# Nanobody mutations against UPF0435 protein GTNG_0390

The target was the UPF0435 protein GTNG_0390 from *Geobacillus thermodenitrificans*. Its site was a largely helical surface near the C-terminus, where glutamates bordered small and hydrophobic side chains. All structures and binding outcomes described here were computed, not measured.

Target sequence: MDLSKRSAENVEYMIEQLKQKLKVMNFDALKPSHFSEEWYDELKDIYEMVMKRETFSPSEMQAIVEELGNLRKK

Starting nanobody (VHH): QVQLQESGGGLVQAGGSLRLSCAASGFTFSRNTMGWYRQAPGKEREFVAAISSSGSTIYADSVKGRFTISRDNAKNTVYLQMNSLKPEDTAVYYCAAVIIRRGRLYTYWGQGTQVTVSS

The two are predicted to dock like this:
């Protein structure tokens, strides 16, 4: 997947990969349809950071999920 | 410059209570997840509790029902109310701030405050 290209397909891909990696207890909070391409670079930055690491502490995971929530449509 | 300063630690009998405070500065406190960790001698630092900017809380299983994390955004302070303390709770307690900037995650730590629970 070439994430340098802004697309709705790439947004969906990143959100699905984040859901699998983080194993968020409430998967409904991370729905691809809630994210627009307007915040693509910000989402990609979070995606790349999360994919670099194997584990996160609970406070780190809570912070990441909240930051993703801030990128959702307002 | 991010600064975190814990207070409220001390010596307490088993079954007693303590309230820890962490004064924060150098960042937008109200927008960031805050947490408490602890480290006993010879052990790895372990998670205790976290509170999000929206007030959602999570706890380690070993402290759930006994410890309560809270925050006061007007005072830039996070608290840990510790009830029903056990000797196993003896540790240095650390305040943590988790800050995400431009896709990078930073965790800042205070210096720690000692909590000692005698039997």
């Amino acid at each position: 997947m070439d994430l340098s290209k802004r697309s709705a397909e790439n947004v969906e891909y990143m959100i699905e990969q984040l859901k699998q990696k983080l194993k968020v207890m409430n998967f409904d909070a991370l729905k691809p349809s809630h994210f627009s391409e307007e915040w693509y670079d910000e989402l990609k930055d979070i995606y790349e950071m999360v994919m670099k690491r194997e584990t996160f502490s609970p406070s780190e995971m809570q912070a990441i999920v909240e930051e993703l929530g801030n990128l959702r449509k307002k | 410059q991010v600064q975190l300063q814990e207070s409220g630690g001390g010596l307490v009998q088993a079954g007693g209570s303590l309230r820890l405070s962490c004064a924060a500065s150098g960042f937008t406190f109200s927008r960031n997840t805050m947490g408490w960790y602890r480290q006993a001698p010879g052990k790895e630092r372990e998670f205790v509790a976290a509170i999000s900017s929206s007030g959602s809380t999570i706890y380690a299983d070993s402290v759930k029902g006994r410890f309560t994390i809270s925050r006061d955004n007007a005072k830039n302070t996070v608290y840990l109310q510790m009830n029903s303390l056990k000797p196993e709770d003896t540790a240095v307690y650390y305040c943590a701030a988790v800050i995400i900037r431009r896709g990078r995650l930073y965790t800042y730590w205070g210096q720690g405050t000692q909590v000692t629970v005698s039997s």

Residues were numbered sequentially along each chain, not by an antibody scheme. At the start, the binder's framework met target Ser57, Pro58 and Ser59, while CDR1 lay against Ser59 and Ala63. CDR2 reached target Pro58, Ser59, Gln62 and Glu66, and CDR3 covered the area around Met49, Glu60 and Ile64. Each variant was built on and compared with the reference, meaning the best design so far.

## 1. T33M/S56N

With T33M/S56N applied, contact with the target was predicted to weaken. In the starting binder, CDR1 Thr33 rested on target Ser59 and Ala63, and CDR2 Ser56 made a backbone hydrogen bond to target Gln62. The variant could not be placed reliably. Methionine may have been too long to fit against the helix, but neither mutation was tested alone.

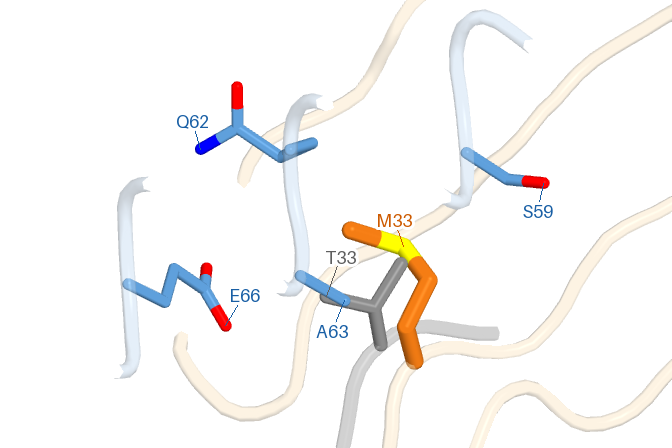
T33M, with the old side chain in gray, the new one in orange, and target Ser59, Gln62, Ala63 and Glu66 in blue. Each close-up shows one of several predicted models, with close polar atoms joined by dashes; some don't hold up in repeat predictions, and the text doesn't count them.

## 2. R104N/L105M/T107D

The R104N/L105M/T107D variant outperformed the reference in predicted binding, and all three CDR3 mutations were carried forward. Binder Met105 kept leucine's contacts with target Met49, Glu60 and Ile64 and added the target's loop residues Arg53 and Phe56, plausibly through its longer, more flexible side chain.

Binder Asn104 grazed target Met49, where arginine had made no lasting contact. Binder Asp107 sat more firmly against target Glu60 than threonine had, despite their like charges. Elsewhere, binder Ser54 gained a hydrogen bond to target Glu66.

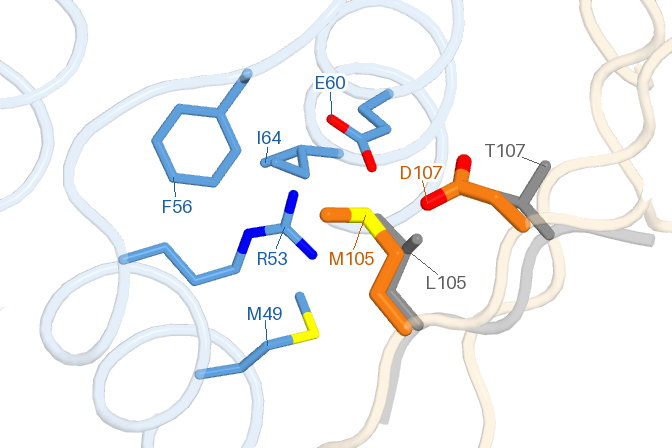
L105M and T107D beside target Met49, Arg53, Phe56, Glu60 and Ile64.

## 3. T33V/S52N/S53R

The computed effect of T33V/S52N/S53R was to weaken binding. Binder Val33 kept threonine's packing, and in CDR2, Asn52 added target Glu66 to serine's contact with Gln62. Binder Arg53 exchanged serine's hydrogen bond to target Glu66 for a salt bridge and also bonded to target Asn70. Binder Ser54 lost its bond to Glu66, but otherwise the contacts did little to explain the decline.

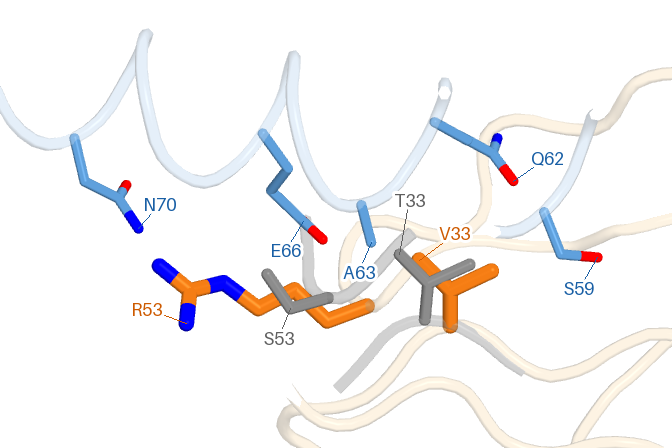
T33V and S53R with target Ser59, Gln62, Ala63, Glu66 and Asn70.

## 4. S54R/V98L/I100M

S54R/V98L/I100M was expected to give a far poorer binder than the reference. Binder Ser54 had hydrogen-bonded to target Glu66. In CDR3, Val98 had fitted against target Ser59, Glu60 and Ala63, and Ile100 against target Met49, Ala63, Ile64 and Glu67. No dependable arrangement emerged for the variant. Longer side chains may have spoiled a close fit around Ala63.

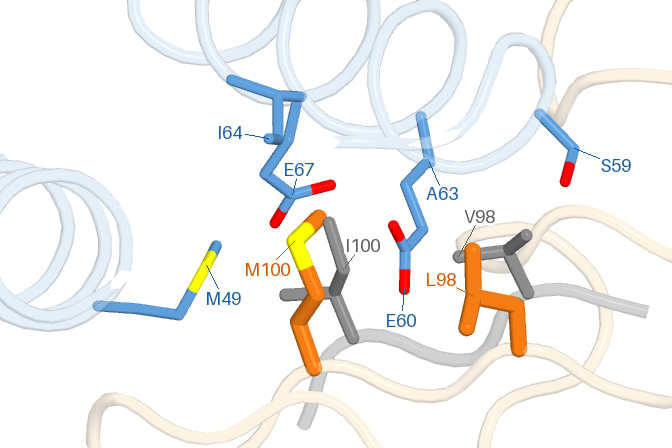
I100M and V98L near target Met49, Ser59, Glu60, Ala63, Ile64 and Glu67.

## 5. T33A/S53R/D107Y

Modelling indicated that T33A/S53R/D107Y weakened the interface. Binder Tyr107 removed the charge conflict and hydrogen-bonded to target Arg53 and Glu60, while the binder's own Arg53 reached target Asn70. However, binder Ala33 gave up threonine's packing on target Ser59 and Ala63, and framework Tyr37 lost its bond to target Ser57 and its packing on Ser59. Those losses may have outweighed the new polar contacts.

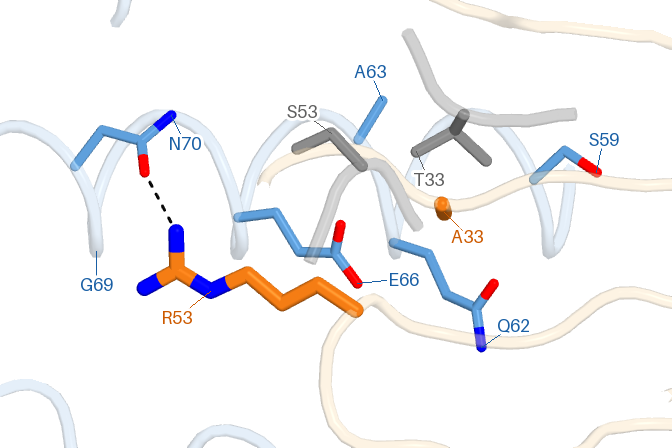
T33A and S53R alongside target Ser59, Gln62, Ala63, Glu66 and Asn70.

## 6. S53R/S54G

Under S53R/S54G, predicted binding was worse. Both binder serines had hydrogen-bonded to target Glu66 through their side chains, whereas Arg53 and Gly54 used their backbones, and no salt bridge formed. Hydroxyls are good partners for a carboxylate, so losing both may have been costly, and glycine may also have loosened the loop.

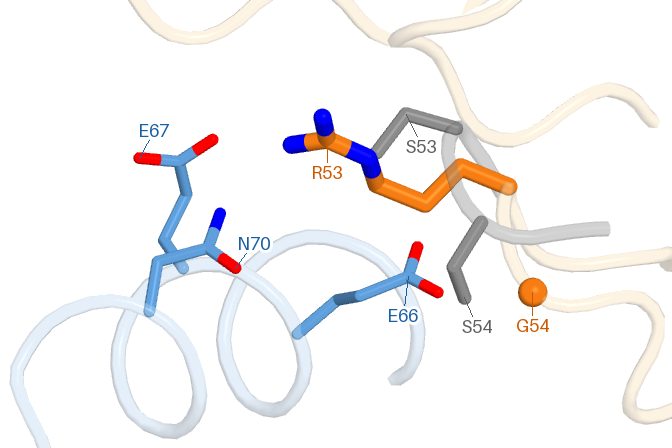
S53R and S54G next to target Glu66, Glu67 and Asn70.

## 7. S52N/S53R

When S52N/S53R was introduced, the hold on the target was expected to weaken. Binder Asn52 kept serine's contact with target Gln62 and added packing and a hydrogen bond to Glu66. Binder Arg53 replaced serine's side-chain bond to that glutamate with a backbone one, and binder Ser54 gained a backbone bond to it. These contacts offered no clear reason for the loss.

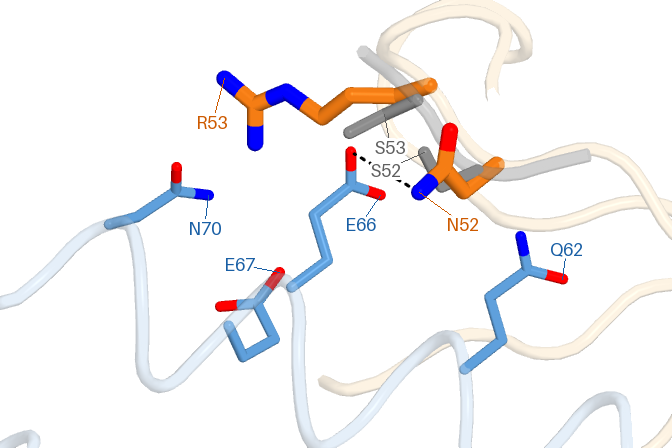
S52N and S53R with target Gln62, Glu66, Glu67 and Asn70.

## 8. R31I/S53R/I99S

In computed binding, R31I/S53R/I99S slightly outperformed the reference and replaced it. Binder positions 31 in CDR1 and 99 in CDR3 made no lasting target contact before or after, and binder Arg53 only brushed target Glu66, to which serine had bonded.

The gains appeared nearby. Binder Asn32 settled on target Ala63 and hydrogen-bonded to Glu67, while binder Thr33 traded its packing on Ala63 for a bond to that residue's backbone. This suggested an indirect effect on loop shape.

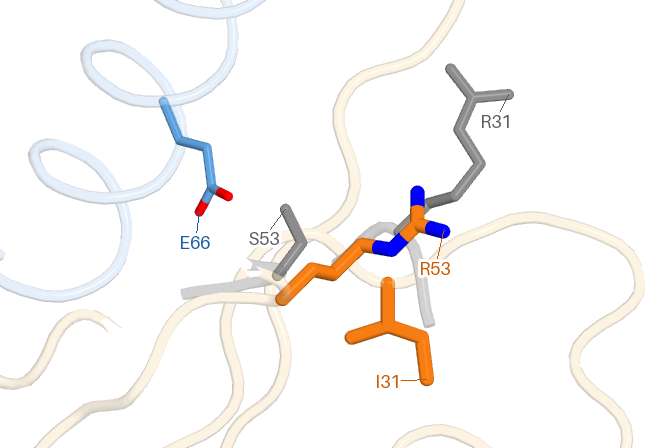
S53R and R31I shown with target Glu66.

## 9. T33A/S52D/M105L

T33A/S52D/M105L gave a binder predicted to be on par with the reference, and was not kept. Binder Ala33 touched only target Ala63, losing threonine's contacts with Ser59 and Gln62. Binder Asp52 lay against target Glu66 without serine's hydrogen bond, and binder Leu105 exchanged target Arg53 and Phe56 for Met49. New links to Glu66, a hydrogen bond from binder Asn32 and a salt bridge from binder Arg53, may have compensated.

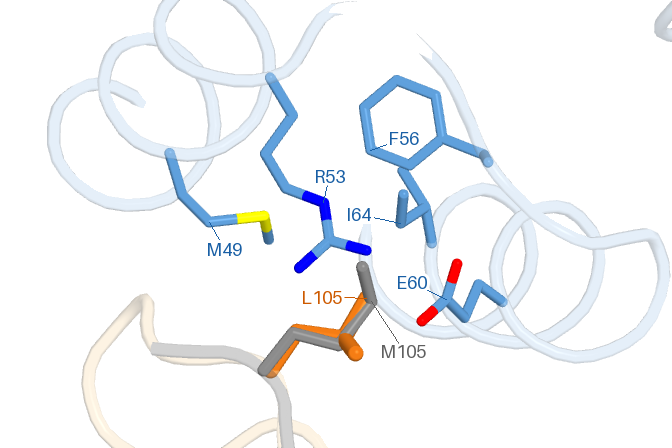
M105L among target Met49, Arg53, Phe56, Glu60 and Ile64.

## 10. T33V/S56D/N104G

In the model, T33V/S56D/N104G left the interface about as strong, so the reference stood. Binder Val33 packed against target Ala63 instead of bonding to its backbone, and binder Gly104, like asparagine, only skimmed target Met49. Binder Asp56 retained the backbone bond to target Gln62 but brought a negative charge near Glu66. That repulsion may have offset gains such as a salt bridge from binder Arg102 to target Asp45.

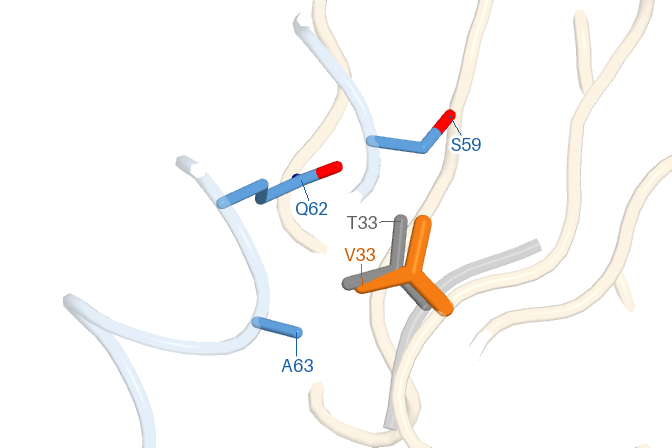
T33V beside target Ser59, Gln62 and Ala63.

## 11. T33N/I58V/V98I

With T33N/I58V/V98I, modelled binding was worse. Binder Asn33 hydrogen-bonded to target Ser59 and Gln62 in place of Ala63, and the shorter CDR2 Val58 kept target Pro58 but lost Gln62. Binder Ile98 touched the same residues as valine. Framework Tyr37 lost its hydrogen bonds and packing with target Ser59, possibly because the larger residues at 33 and 98 crowded that serine.

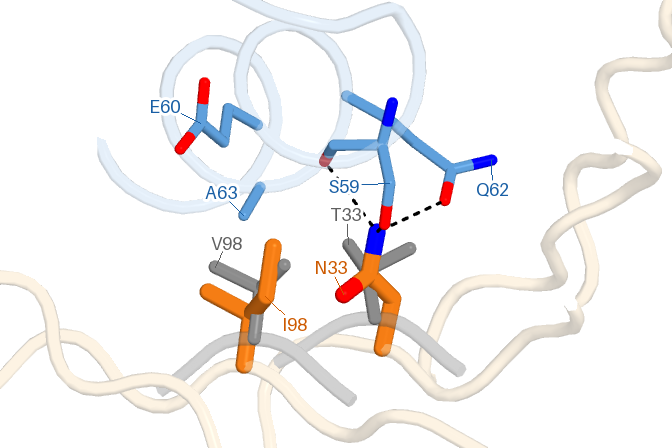
T33N and V98I near target Ser59, Glu60, Gln62 and Ala63.

## 12. T33A/M105L

Applying T33A/M105L was predicted to weaken contact slightly. Binder Ala33 lost threonine's contact with target Ser59 and its bond to the Ala63 backbone, and binder Leu105 again reached target Met49 instead of Arg53 and Phe56. Binder Ser52 also let go of target Gln62 and Glu66. Variant 9 differed only by S52D, hinting that aspartate helped a little in this setting.

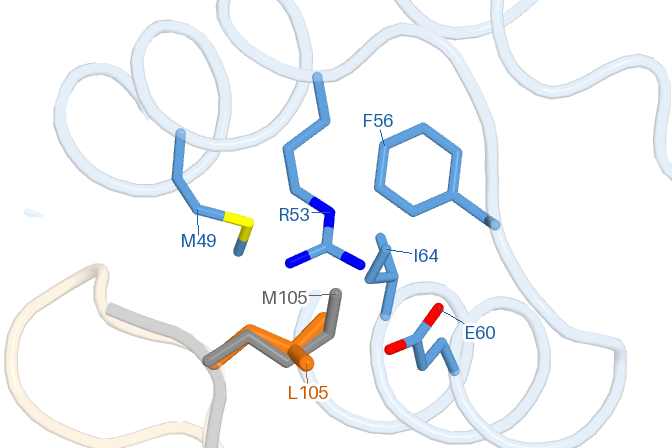
M105L with target Met49, Arg53, Phe56, Glu60 and Ile64.

## 13. T33V/S52N

The T33V/S52N variant surpassed the reference in predicted binding and took its place. Binder Val33, similar in shape to threonine but nonpolar, packed against target Ser59, Gln62 and Ala63. Binder Asn52 stayed on target Gln62 and replaced serine's hydrogen bond to Glu66 with packing. That glutamate lost its bonds to binder Ser54 but gained a hydrogen bond from binder Asn32 and a salt bridge from binder Arg53.

The same residues at 33, 52 and 53 had fared worse in variant 3, which lacked only R31I/I99S. Their value therefore seemed to depend on residues outside the contact surface.

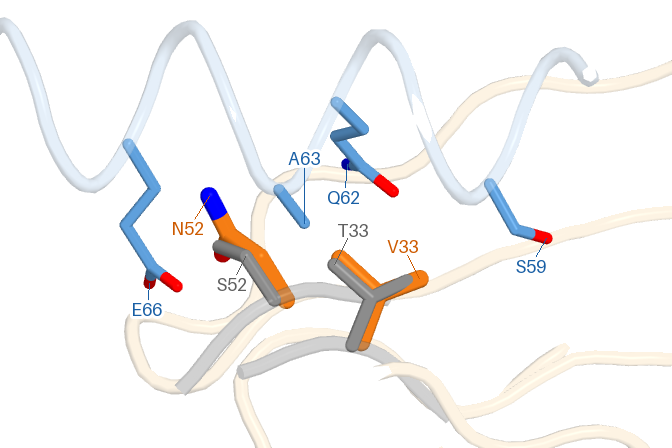
T33V and S52N alongside target Ser59, Gln62, Ala63 and Glu66.

## 14. I58Q/V98I

The predicted effect of I58Q/V98I was to weaken binding greatly. Binder Ile58 had lain against target Pro58 and Gln62, and binder Val98 against target Ser59, Glu60 and Ala63. The variant's placement was too uncertain to assign contacts. Polar glutamine may have suited the proline ring poorly, and isoleucine may have been too bulky at 98.

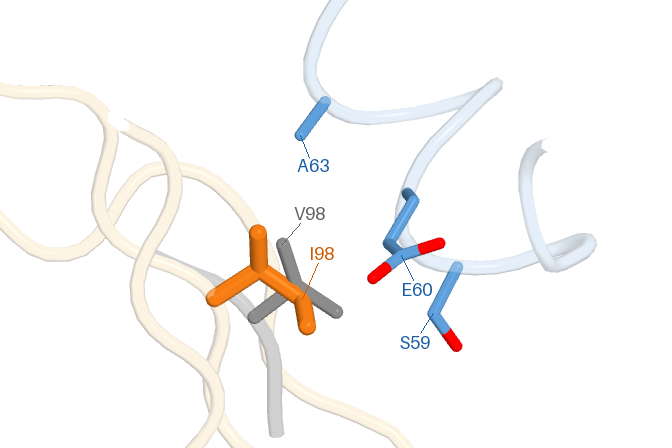
V98I next to target Ser59, Glu60 and Ala63.

## 15. N52S/S99T/M105L

N52S/S99T/M105L was expected to make a slightly poorer binder than the reference. Binder Ser52 and Ser54 regained hydrogen bonds to target Glu66, while binder Asn32 and Arg53 lost theirs. Binder Thr99, like serine, made no lasting contact, and binder Leu105 swapped target Phe56 for Met49. Either the rearrangement around Glu66 or the lost aromatic contact could have accounted for the small decline.

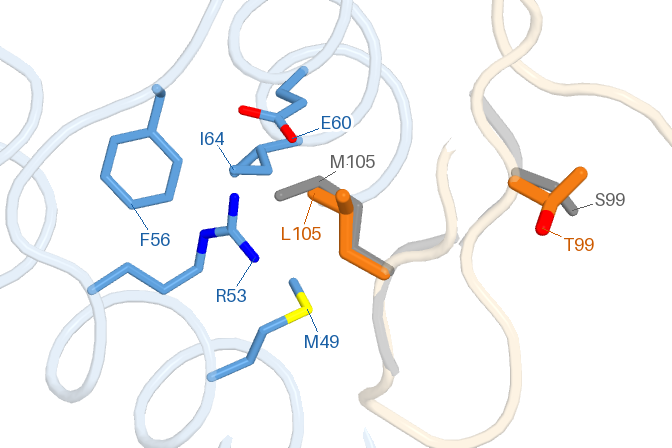
M105L and S99T with target Met49, Arg53, Phe56, Glu60 and Ile64.

## 16. I58V/V98I/M105L

Under I58V/V98I/M105L, computed binding was far worse. Binder Val58 lost target Pro58 and scarcely reached Gln62, binder Ile98 lost target Glu60, and binder Leu105 traded target Phe56 for Met49. Framework Tyr37 also lost its bond to the backbone of target Ser59. Although each mutation was conservative, together they appeared to loosen packing across the site.

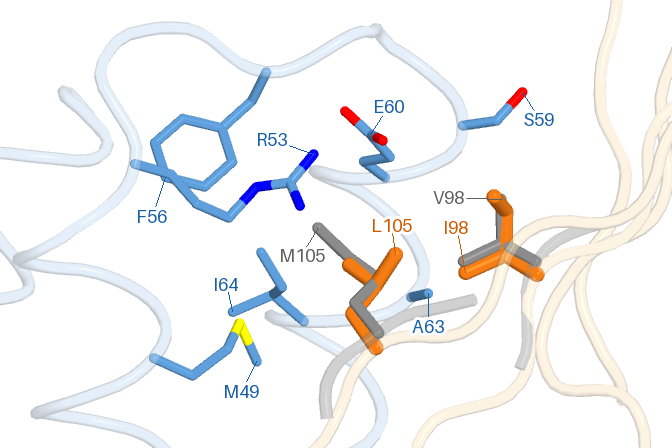
M105L and V98I near target Met49, Phe56, Ser59, Glu60, Ala63 and Ile64.

## The resulting design and the target's preferences

Variant 13 was the best overall, carrying R31I/T33V/S52N/S53R/I99S/R104N/L105M/T107D. It was predicted to bind far better than the starting nanobody, with moderate confidence in the modelled interface.

Final sequence: QVQLQESGGGLVQAGGSLRLSCAASGFTFSINVMGWYRQAPGKEREFVAAINRSGSTIYADSVKGRFTISRDNAKNTVYLQMNSLKPEDTAVYYCAAVSIRRGNMYDYWGQGTQVTVSS

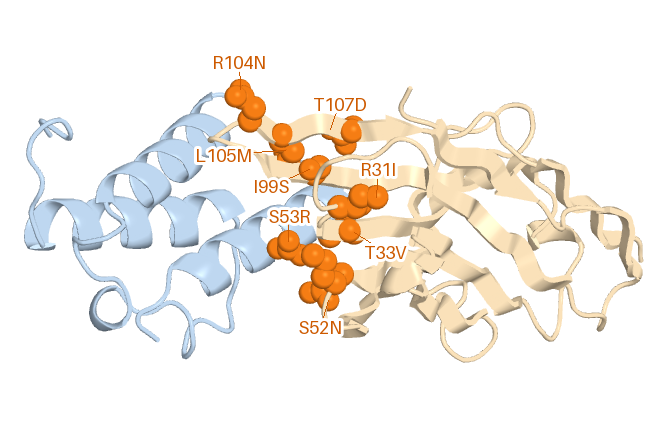
The whole final complex, with the target in pale blue, the binder in pale orange and side chains that differ from the start as orange spheres.

The predictions favored a closely fitted hydrophobic core on the target helix. Binder Val33, Val98 and Ile100 surrounded target Ala63, binder Phe47 and Ile58 covered target Pro58, and the long, flexible binder Met105 reached target Phe56 and Ile64. Polar contacts flanked this core. Binder Tyr37 hydrogen-bonded to target Ser57 and Ser59, while binder Asn32, Asn52 and Arg53 offered amides and a positive charge to the acidic patch of target Glu66 and Glu67. That arrangement was favored only alongside Ile31 and Ser99 in the binder.

The predictions argued against enlarging binder Val98, making Ile58 shorter or polar, and placing methionine or asparagine at 33, although all of these came with other mutations. No variant introducing Ala33 or restoring Leu105 improved on its reference. Added hydrogen bonds and salt bridges were no guarantee of better predicted binding, and the favored designs kept both the core packing and the hold of binder Tyr37 on target Ser59.